Substitutions in a minibinder against an archaeal ACT domain-containing protein

The target is an ACT domain-containing protein from Archaea.

Target sequence: MTADSETKEIKITPVGLDEQRKPIKLRITMEDAPGSLAKIASTFGSLGISLMYGESVIIEKEKKAMWTVISPTPDISLDELEQKLKDEGDALNVEVVPL

Starting binder sequence: SRLRAKARAEGGIEAEIEYDPETDELIAKPKLPPNQAALLKVVVPDDEDELRRFVENQRREGYEVLASDIDRNKVTGLNELTLIIR

In silico complex, binder last:
Amino acid sequence: MTADSETKEIKITPVGLDEQRKPIKLRITMEDAPGSLAKIASTFGSLGISLMYGESVIIEKEKKAMWTVISPTPDISLDELEQKLKDEGDALNVEVVPL
Amino acid sequence: SRLRAKARAEGGIEAEIEYDPETDELIAKPKLPPNQAALLKVVVPDDEDELRRFVENQRREGYEVLASDIDRNKVTGLNELTLIIR
Repeated sequence: MTADSETKEIKITPVGLDEQRKPIKLRITMEDAPGSLAKIASTFGSLGISLMYGESVIIEKEKKAMWTVISPTPDISLDELEQKLKDEGDALNVEVVPL
Repeated sequence: SRLRAKARAEGGIEAEIEYDPETDELIAKPKLPPNQAALLKVVVPDDEDELRRFVENQRREGYEVLASDIDRNKVTGLNELTLIIR
């Protein structure tokens, strides 16, 4: 009776690629409050950035959540993207991970 | 033993999932149209090295690995692979 071989999980999702831009991953920390995710998403929308993938996790209920997104590398600098997410989206923290 | 599964995401992707318990090798074989990429989110209970082997197994199967990242899920405590292949 080997443990855990039947518990492996694989999720497979089709994604659209931007052939001219490598994907990046962003971890965005925000308040766990109504409307917080919408502000972040609206910031991406105002910048014309199409998200390829997104998932959210509550870190501390009613205080902090994290939204992990994958997007094409944007036309603006990553520093400018981070600043826009903080200023317009009210992000508490933004981590950018090139994939 | 063999494990077969279909992708349950929108888009109707079919995939074969193969696991060999003697070698502990896990392989996913999504049937992708030409130039269609797929994101695979892989969770295994044991360790990070299994996820690294999974990525290499996908390369051996002929998939182009466009991106990969192994990250720890703070809620579950499990390592998760985010992998984009074509």

Every structure and outcome here reflects a computed view of the interface, and none is a laboratory measurement.

1. The starting binder is our first working design, and the first mutant is D69->R + D71->P. Both aspartates lie in strand 5, where D69 pairs with the target's K25 and touches its L99, and D71 pairs with its R27. Relative to the working design, these substitutions make the predicted interaction far weaker. The mutant cannot be placed reliably on the target. Proline lacks a backbone NH and may disrupt the strand, but the two effects cannot be separated here. Neither substitution is kept.

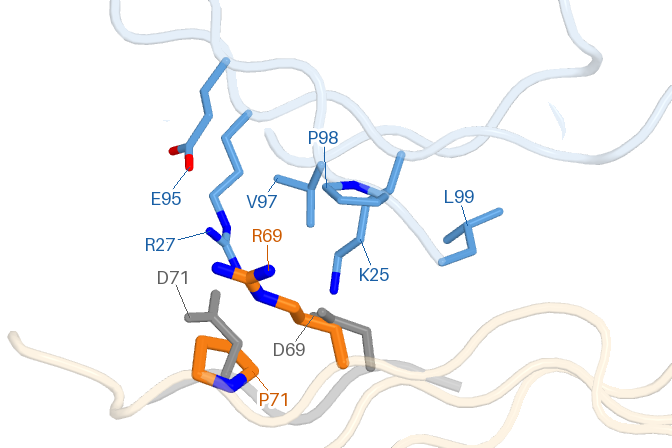
D69->R + D71->P near target K25, R27 and L99, with old side chains gray, new ones orange and target residues blue. Only one of the repeated predictions is pictured each time, with dashes for its possible hydrogen bonds; some don't hold up in repeat predictions, and the text doesn't count them.

2. V44->I enlarges a loop residue that rests against target K8. This probably makes no difference to predicted binding. Isoleucine keeps the contact, while binder K6 reaches target T7 and binder P45 reaches target S5 and T7. The site seems to accept an extra methyl group without rewarding it, and V44 stays.

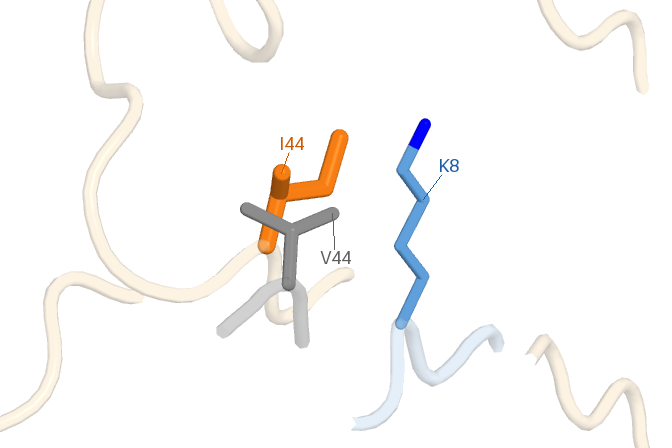
V44->I beside target K8.

3. In E10->D + L40->N, the old loop glutamate grazes target P14, and the strand 4 leucine lies against target I12. The binder with this pair is predicted to be a hit comparable to the working design. D10 makes a backbone hydrogen bond with target I12, N40 only brushes target I10, K11 and I12, and binder R4 gains a salt bridge to target D4. New polar contacts may offset the lost hydrophobic one. The pair is not adopted.

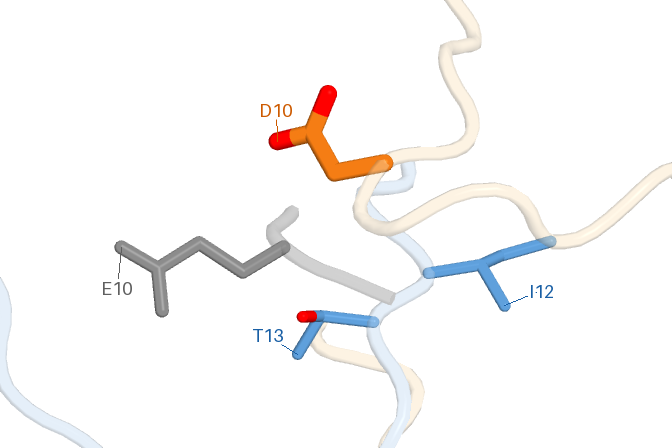
E10->D near target I12 and T13, with the old binder laid onto the new pose.

4. R8->K + V42->S + A67->M alters strands 1, 4 and 5. R8 lightly touches target I10 and I12, V42 sits against target I10, and A67 meets target L99. After these substitutions, the binder is expected to hold on more loosely than the working design does. Its new K8 makes backbone hydrogen bonds with target I10 and I12, S42 bonds to the backbone of target E9, and M67 spreads over target P23, I24, I70 and L99. However, binder V43 loses its backbone bond to target E9. Disturbed strand pairing may outweigh the gains, though no single substitution can be blamed. All are dropped.

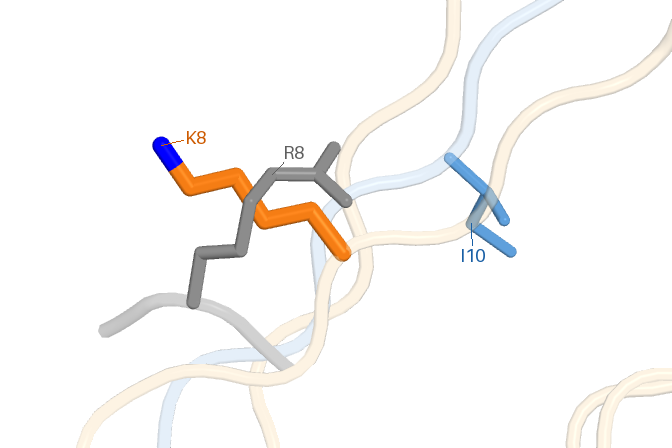
R8->K beside target I10, with the old binder laid onto the new pose.

5. D71->E lengthens the strand 5 acid that both lies against target R27 and forms a salt bridge with it. Compared with the working design, the modelled interaction is weaker. Glutamate retains the salt bridge but loses the close packing, which suggests that length matters here as well as charge. D71 remains.

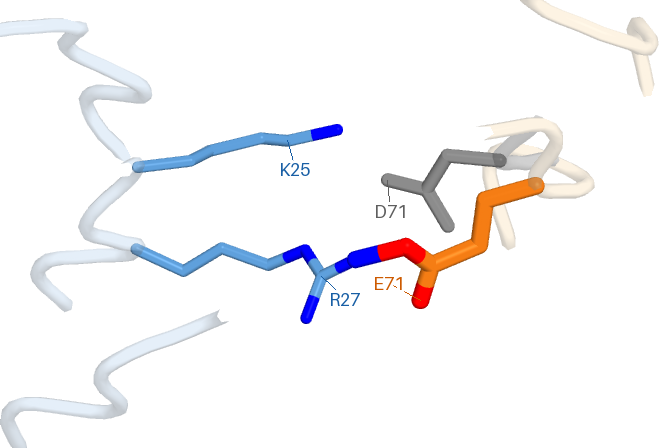
D71->E with target K25 and R27.

6. V75->D puts a charge on a loop residue that contacts target V57. The prediction is that this probably impairs binding. Aspartate sits against target I59 instead. A carboxylate beside a hydrophobic side chain likely gives up water with little in return, so we keep valine.

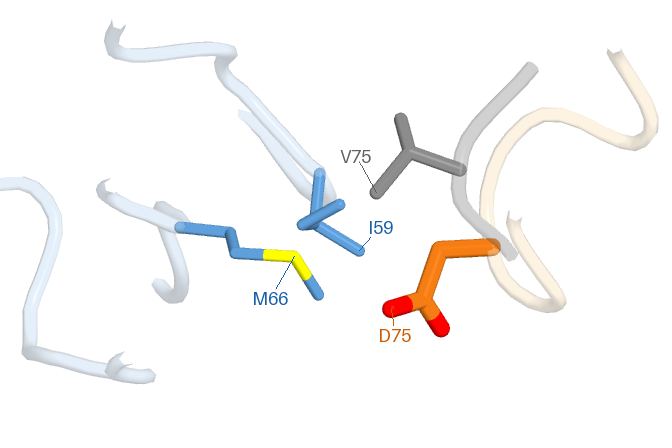
V75->D near target I59 and M66, with the old binder laid onto the new pose.

7. A67->Q + E80->R changes a strand 5 alanine that touches target L99 and a strand 6 glutamate with no consistent target partner. This binder is predicted to be a far weaker hit than the working design. No dependable bound arrangement emerges, so contacts cannot explain the result. Glutamine might suit the hydrophobic patch poorly, or the charge reversal might be costly. Both are discarded.

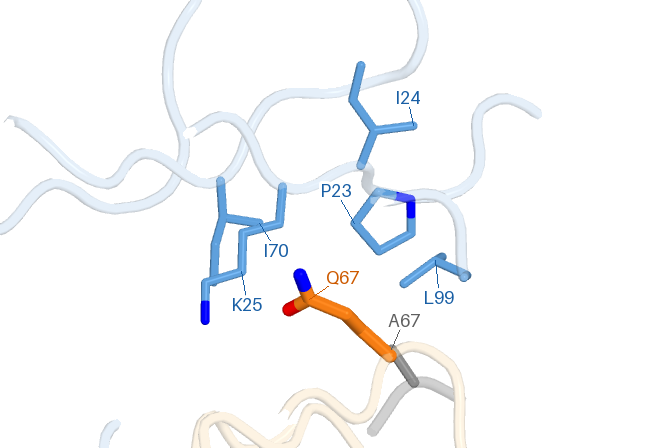
A67->Q among target P23, I24, K25, I70 and L99.

8. K41->L replaces a strand 4 lysine that makes a backbone hydrogen bond with target K11 and a salt bridge with target E55. After the substitution, the binder is predicted to grip the target more tightly than the working design does. Leucine preserves the backbone bond and settles against target Y53. Covering this aromatic ring is plausibly worth more than the ion pair. Elsewhere, binder L39 gains contact with target T13, while binder D69 loses its salt bridge to target K25. L41 enters the working design.

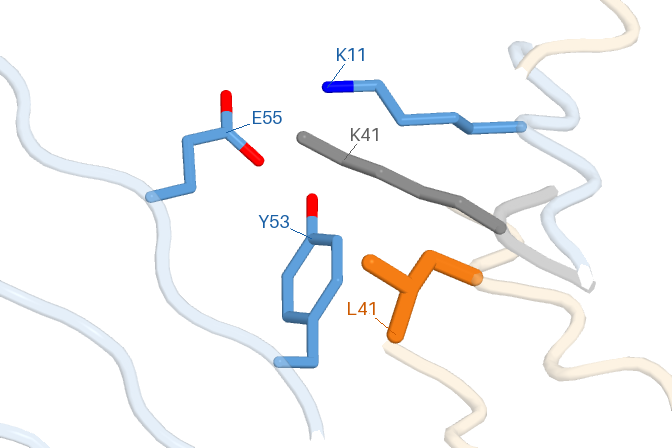
K41->L with target K11, Y53 and E55.

9. In A7->M + V43->Y, the strand 1 alanine just reaches target I10, and the strand 4 valine pairs through its backbone with target E9. Relative to the working design, the computed interaction is neither stronger nor weaker. M7 contacts target I12, and Y43 keeps the backbone bond while lying across target E9 and K11. These gains may be cancelled by contacts lost at target K8 and K25. We carry neither forward.

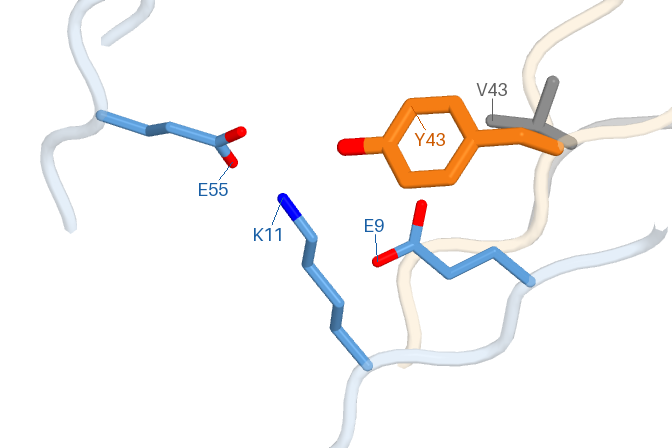
V43->Y with target E9, K11 and E55.

10. I13->V + L41->K shortens a loop residue resting on target I12 and P14, and restores lysine where leucine meets target Y53. Together they probably impair binding, according to the prediction. V13 keeps both partners, whereas K41 exchanges target Y53 for the salt bridge to target E55. Binder D71 and E80 also lose their bridges to target K25. Mutant 8 points to the lysine as the likely cause, although valine may contribute. The working design is unchanged.

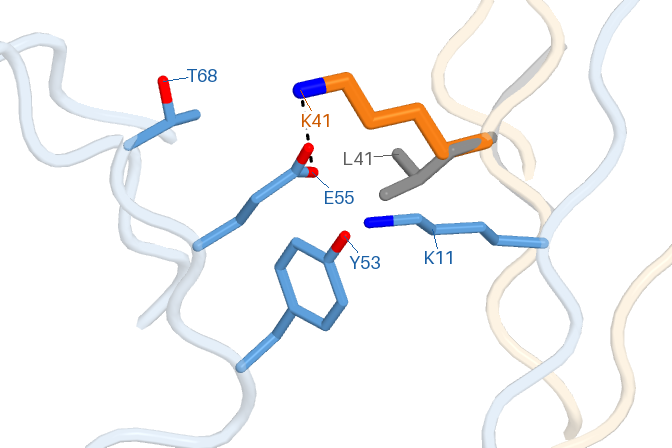
L41->K with target K11, Y53, E55 and T68.

11. I84->L moves the branch point of a strand 6 side chain that sits against target P23. The binder with leucine is a weaker predicted hit than the working design. L84 leaves that proline for target L17. Since the two isomers are similarly hydrophobic, the loss probably reflects shape, or isoleucine's greater preference for strands. I84 is retained.

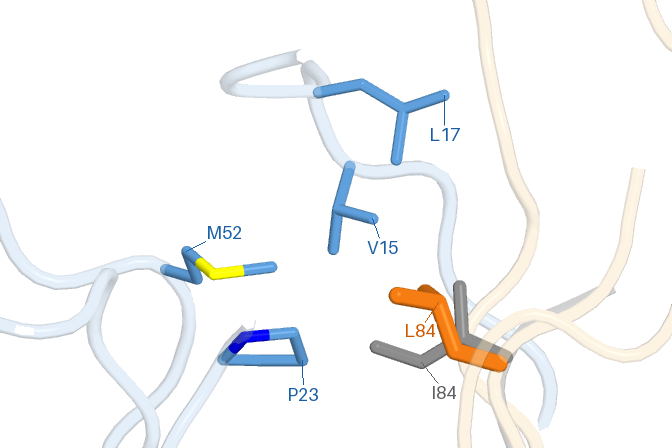
I84->L among target V15, L17, P23 and M52.

12. Next is L3->E + V44->I + T82->S. In the binder's loops, L3 touches target E6 and K8, and V44 touches that same lysine. In strand 6, T82 hydrogen bonds to target K25 and contacts target L99. With these substitutions, the binder is expected to hold on more tightly than the working design does. E3 has no stable partner, I44 still meets target K8, and S82 keeps only the hydrogen bond. These contacts do not explain the gain. V44->I alone was neutral in an earlier background, and no member of the trio can be given the credit. All three join the working design.

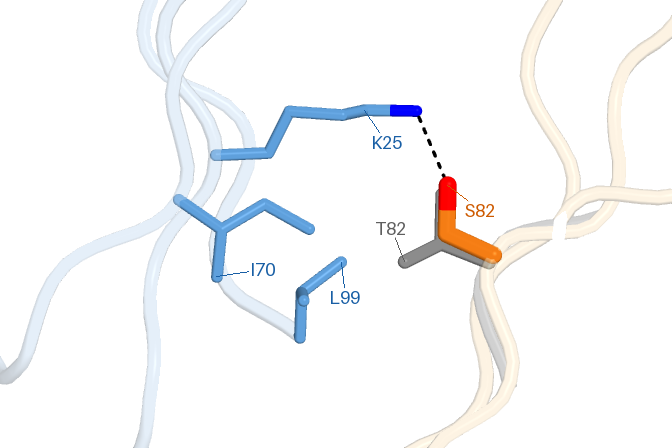
T82->S with target K25, I70 and L99.

13. P45->S + R72->Y replaces a loop proline nestled against target S5, E6, T7 and K8, along with a strand 5 arginine that skims target R27. Relative to the working design, the modelled interaction becomes far weaker. The binder shifts on the target, S45 only brushes target T7 and K8, and Y72 remains as peripheral as the arginine. The larger change in contacts makes loss of the proline the likelier cause, though this pair cannot establish that. Neither is kept.

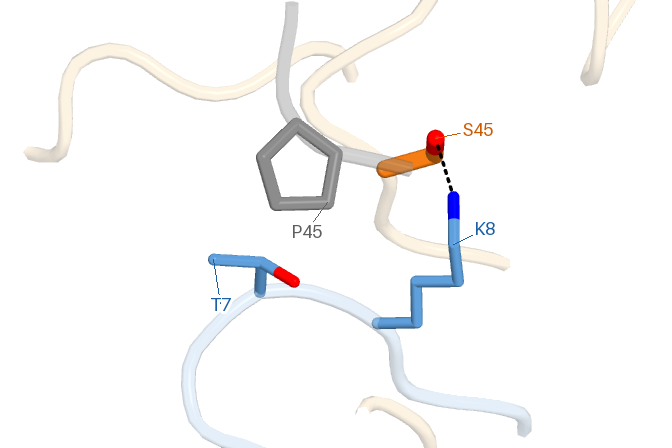
P45->S near target T7 and K8, with the old binder laid onto the new pose.

14. A9->I adds bulk at a strand 1 position in glancing contact with target I12. This probably leaves predicted binding about where it was. Isoleucine also merely grazes that residue, suggesting that the added carbons find little surface to cover. Binder E10 gains contact with target T13, and binder R4 loses its salt bridge to target D4. Alanine stays.

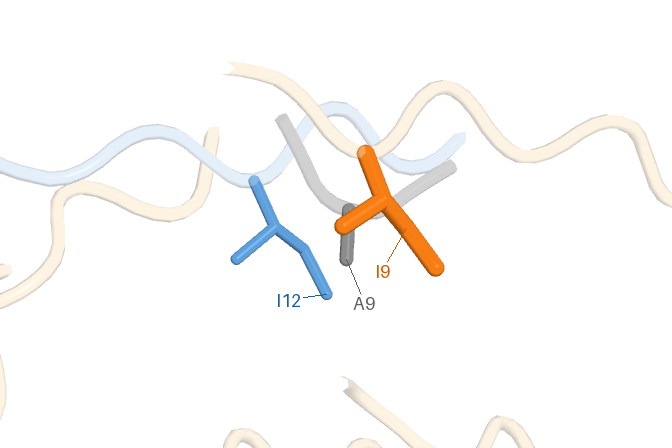
A9->I beside target I12.

15. P45->S now appears alone, removing the ring that lies along target residues S5 to K8. This binder is predicted to be a far weaker hit than the working design. Serine hydrogen bonds to target K8, but the binder shifts, and its R4 loses both a salt bridge to target D4 and a backbone bond to target K8. This substitution is therefore enough to give a loss like that of mutant 13. Proline likely supplies both a packing surface and a rigid loop, and we retain it.

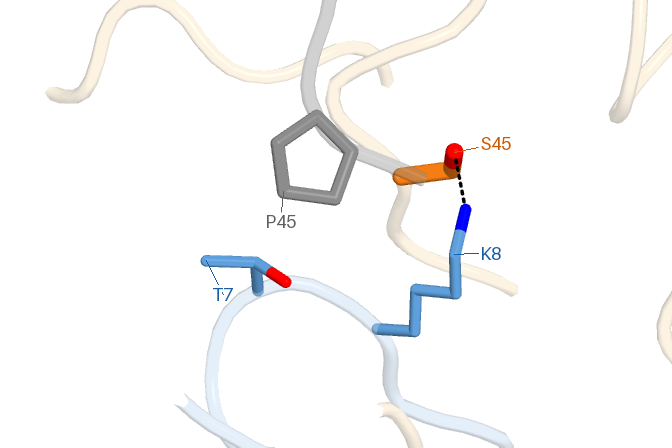
P45->S with target T7 and K8, the old binder superimposed on the new pose.

16. E50->Q + D69->R removes two acids. E50, in helix 1, forms a salt bridge with target K8, while D69 in strand 5 now just contacts target L99. After the pair, the binder is predicted to hold the target more tightly than the working design does. Q50 hardly reaches target K8, but R69 lies along target V97 and L99 and hydrogen bonds to the backbone of target P98. Arginine's long chain and polar tip plausibly suit this end of the target, although neither substitution is tested alone. Its acceptance here also points toward D71->P as the trouble in mutant 1, albeit in another background. Both substitutions are kept.

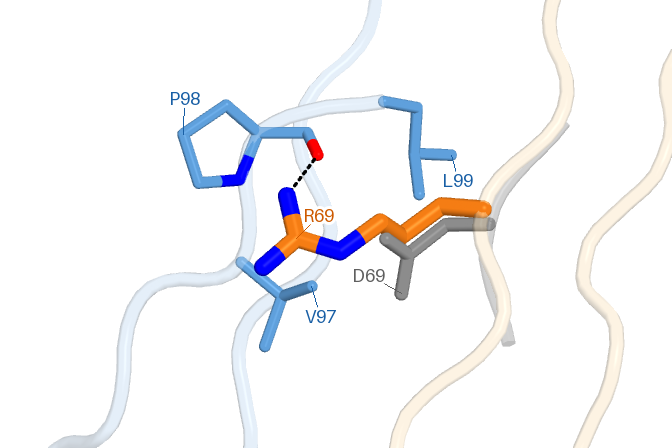
D69->R with target V97, P98 and L99.

The best design overall is mutant 16, which carries L3->E + K41->L + V44->I + E50->Q + D69->R + T82->S. Its interface is modelled with confidence, and its predicted binding is far better than that of the starting binder.

Final binder sequence: SRERAKARAEGGIEAEIEYDPETDELIAKPKLPPNQAALLLVVIPDDEDQLRRFVENQRREGYEVLASRIDRNKVTGLNELSLIIR

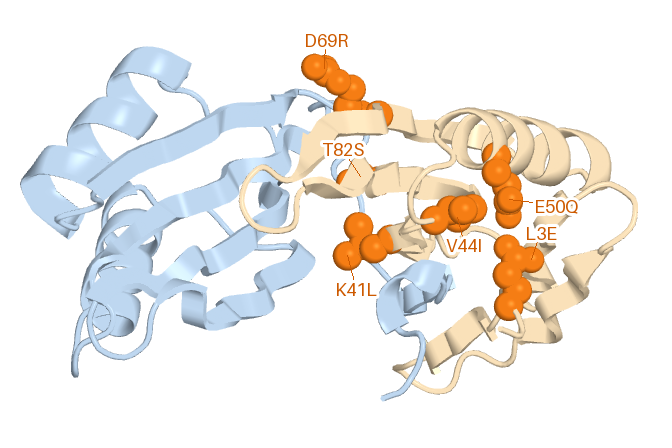
The whole final complex, with the target pale blue, the binder pale orange and side chains that differ from the start as orange spheres.

The predictions favor a binder that pairs its backbone with the target segment from K8 to V15, using strands 1 and 4 and their adjoining loops. Hydrophobic side chains surround this pairing. Binder I17, L26, V42 and F54 cover target I10, binder L40 meets target I12, and binder L39 and L41 cover target Y53. At binder position 41, leucine is preferred to a salt-bridging lysine, and at position 45, proline is strongly preferred to serine.

On binder strands 5 and 6, the predictions favor acids facing target K25 and R27, supplied by D71 and E80, with the shorter aspartate preferred at 71. Binder position 84 does better with isoleucine against target P23, and loop position 75 with nonpolar valine near target I59 and M66. Arginine at binder position 69 fits along target V97 to L99, at least in the company of binder Q50.

The models argue against giving up binder P45, placing an acid at position 75, combining A67->Q with E80->R, and probably putting proline into strand 5. Extra bulk at binder positions 7, 9 and 43 brings no predicted benefit in the mutants tried, so a new contact should always be weighed against the pairing and packing it may displace.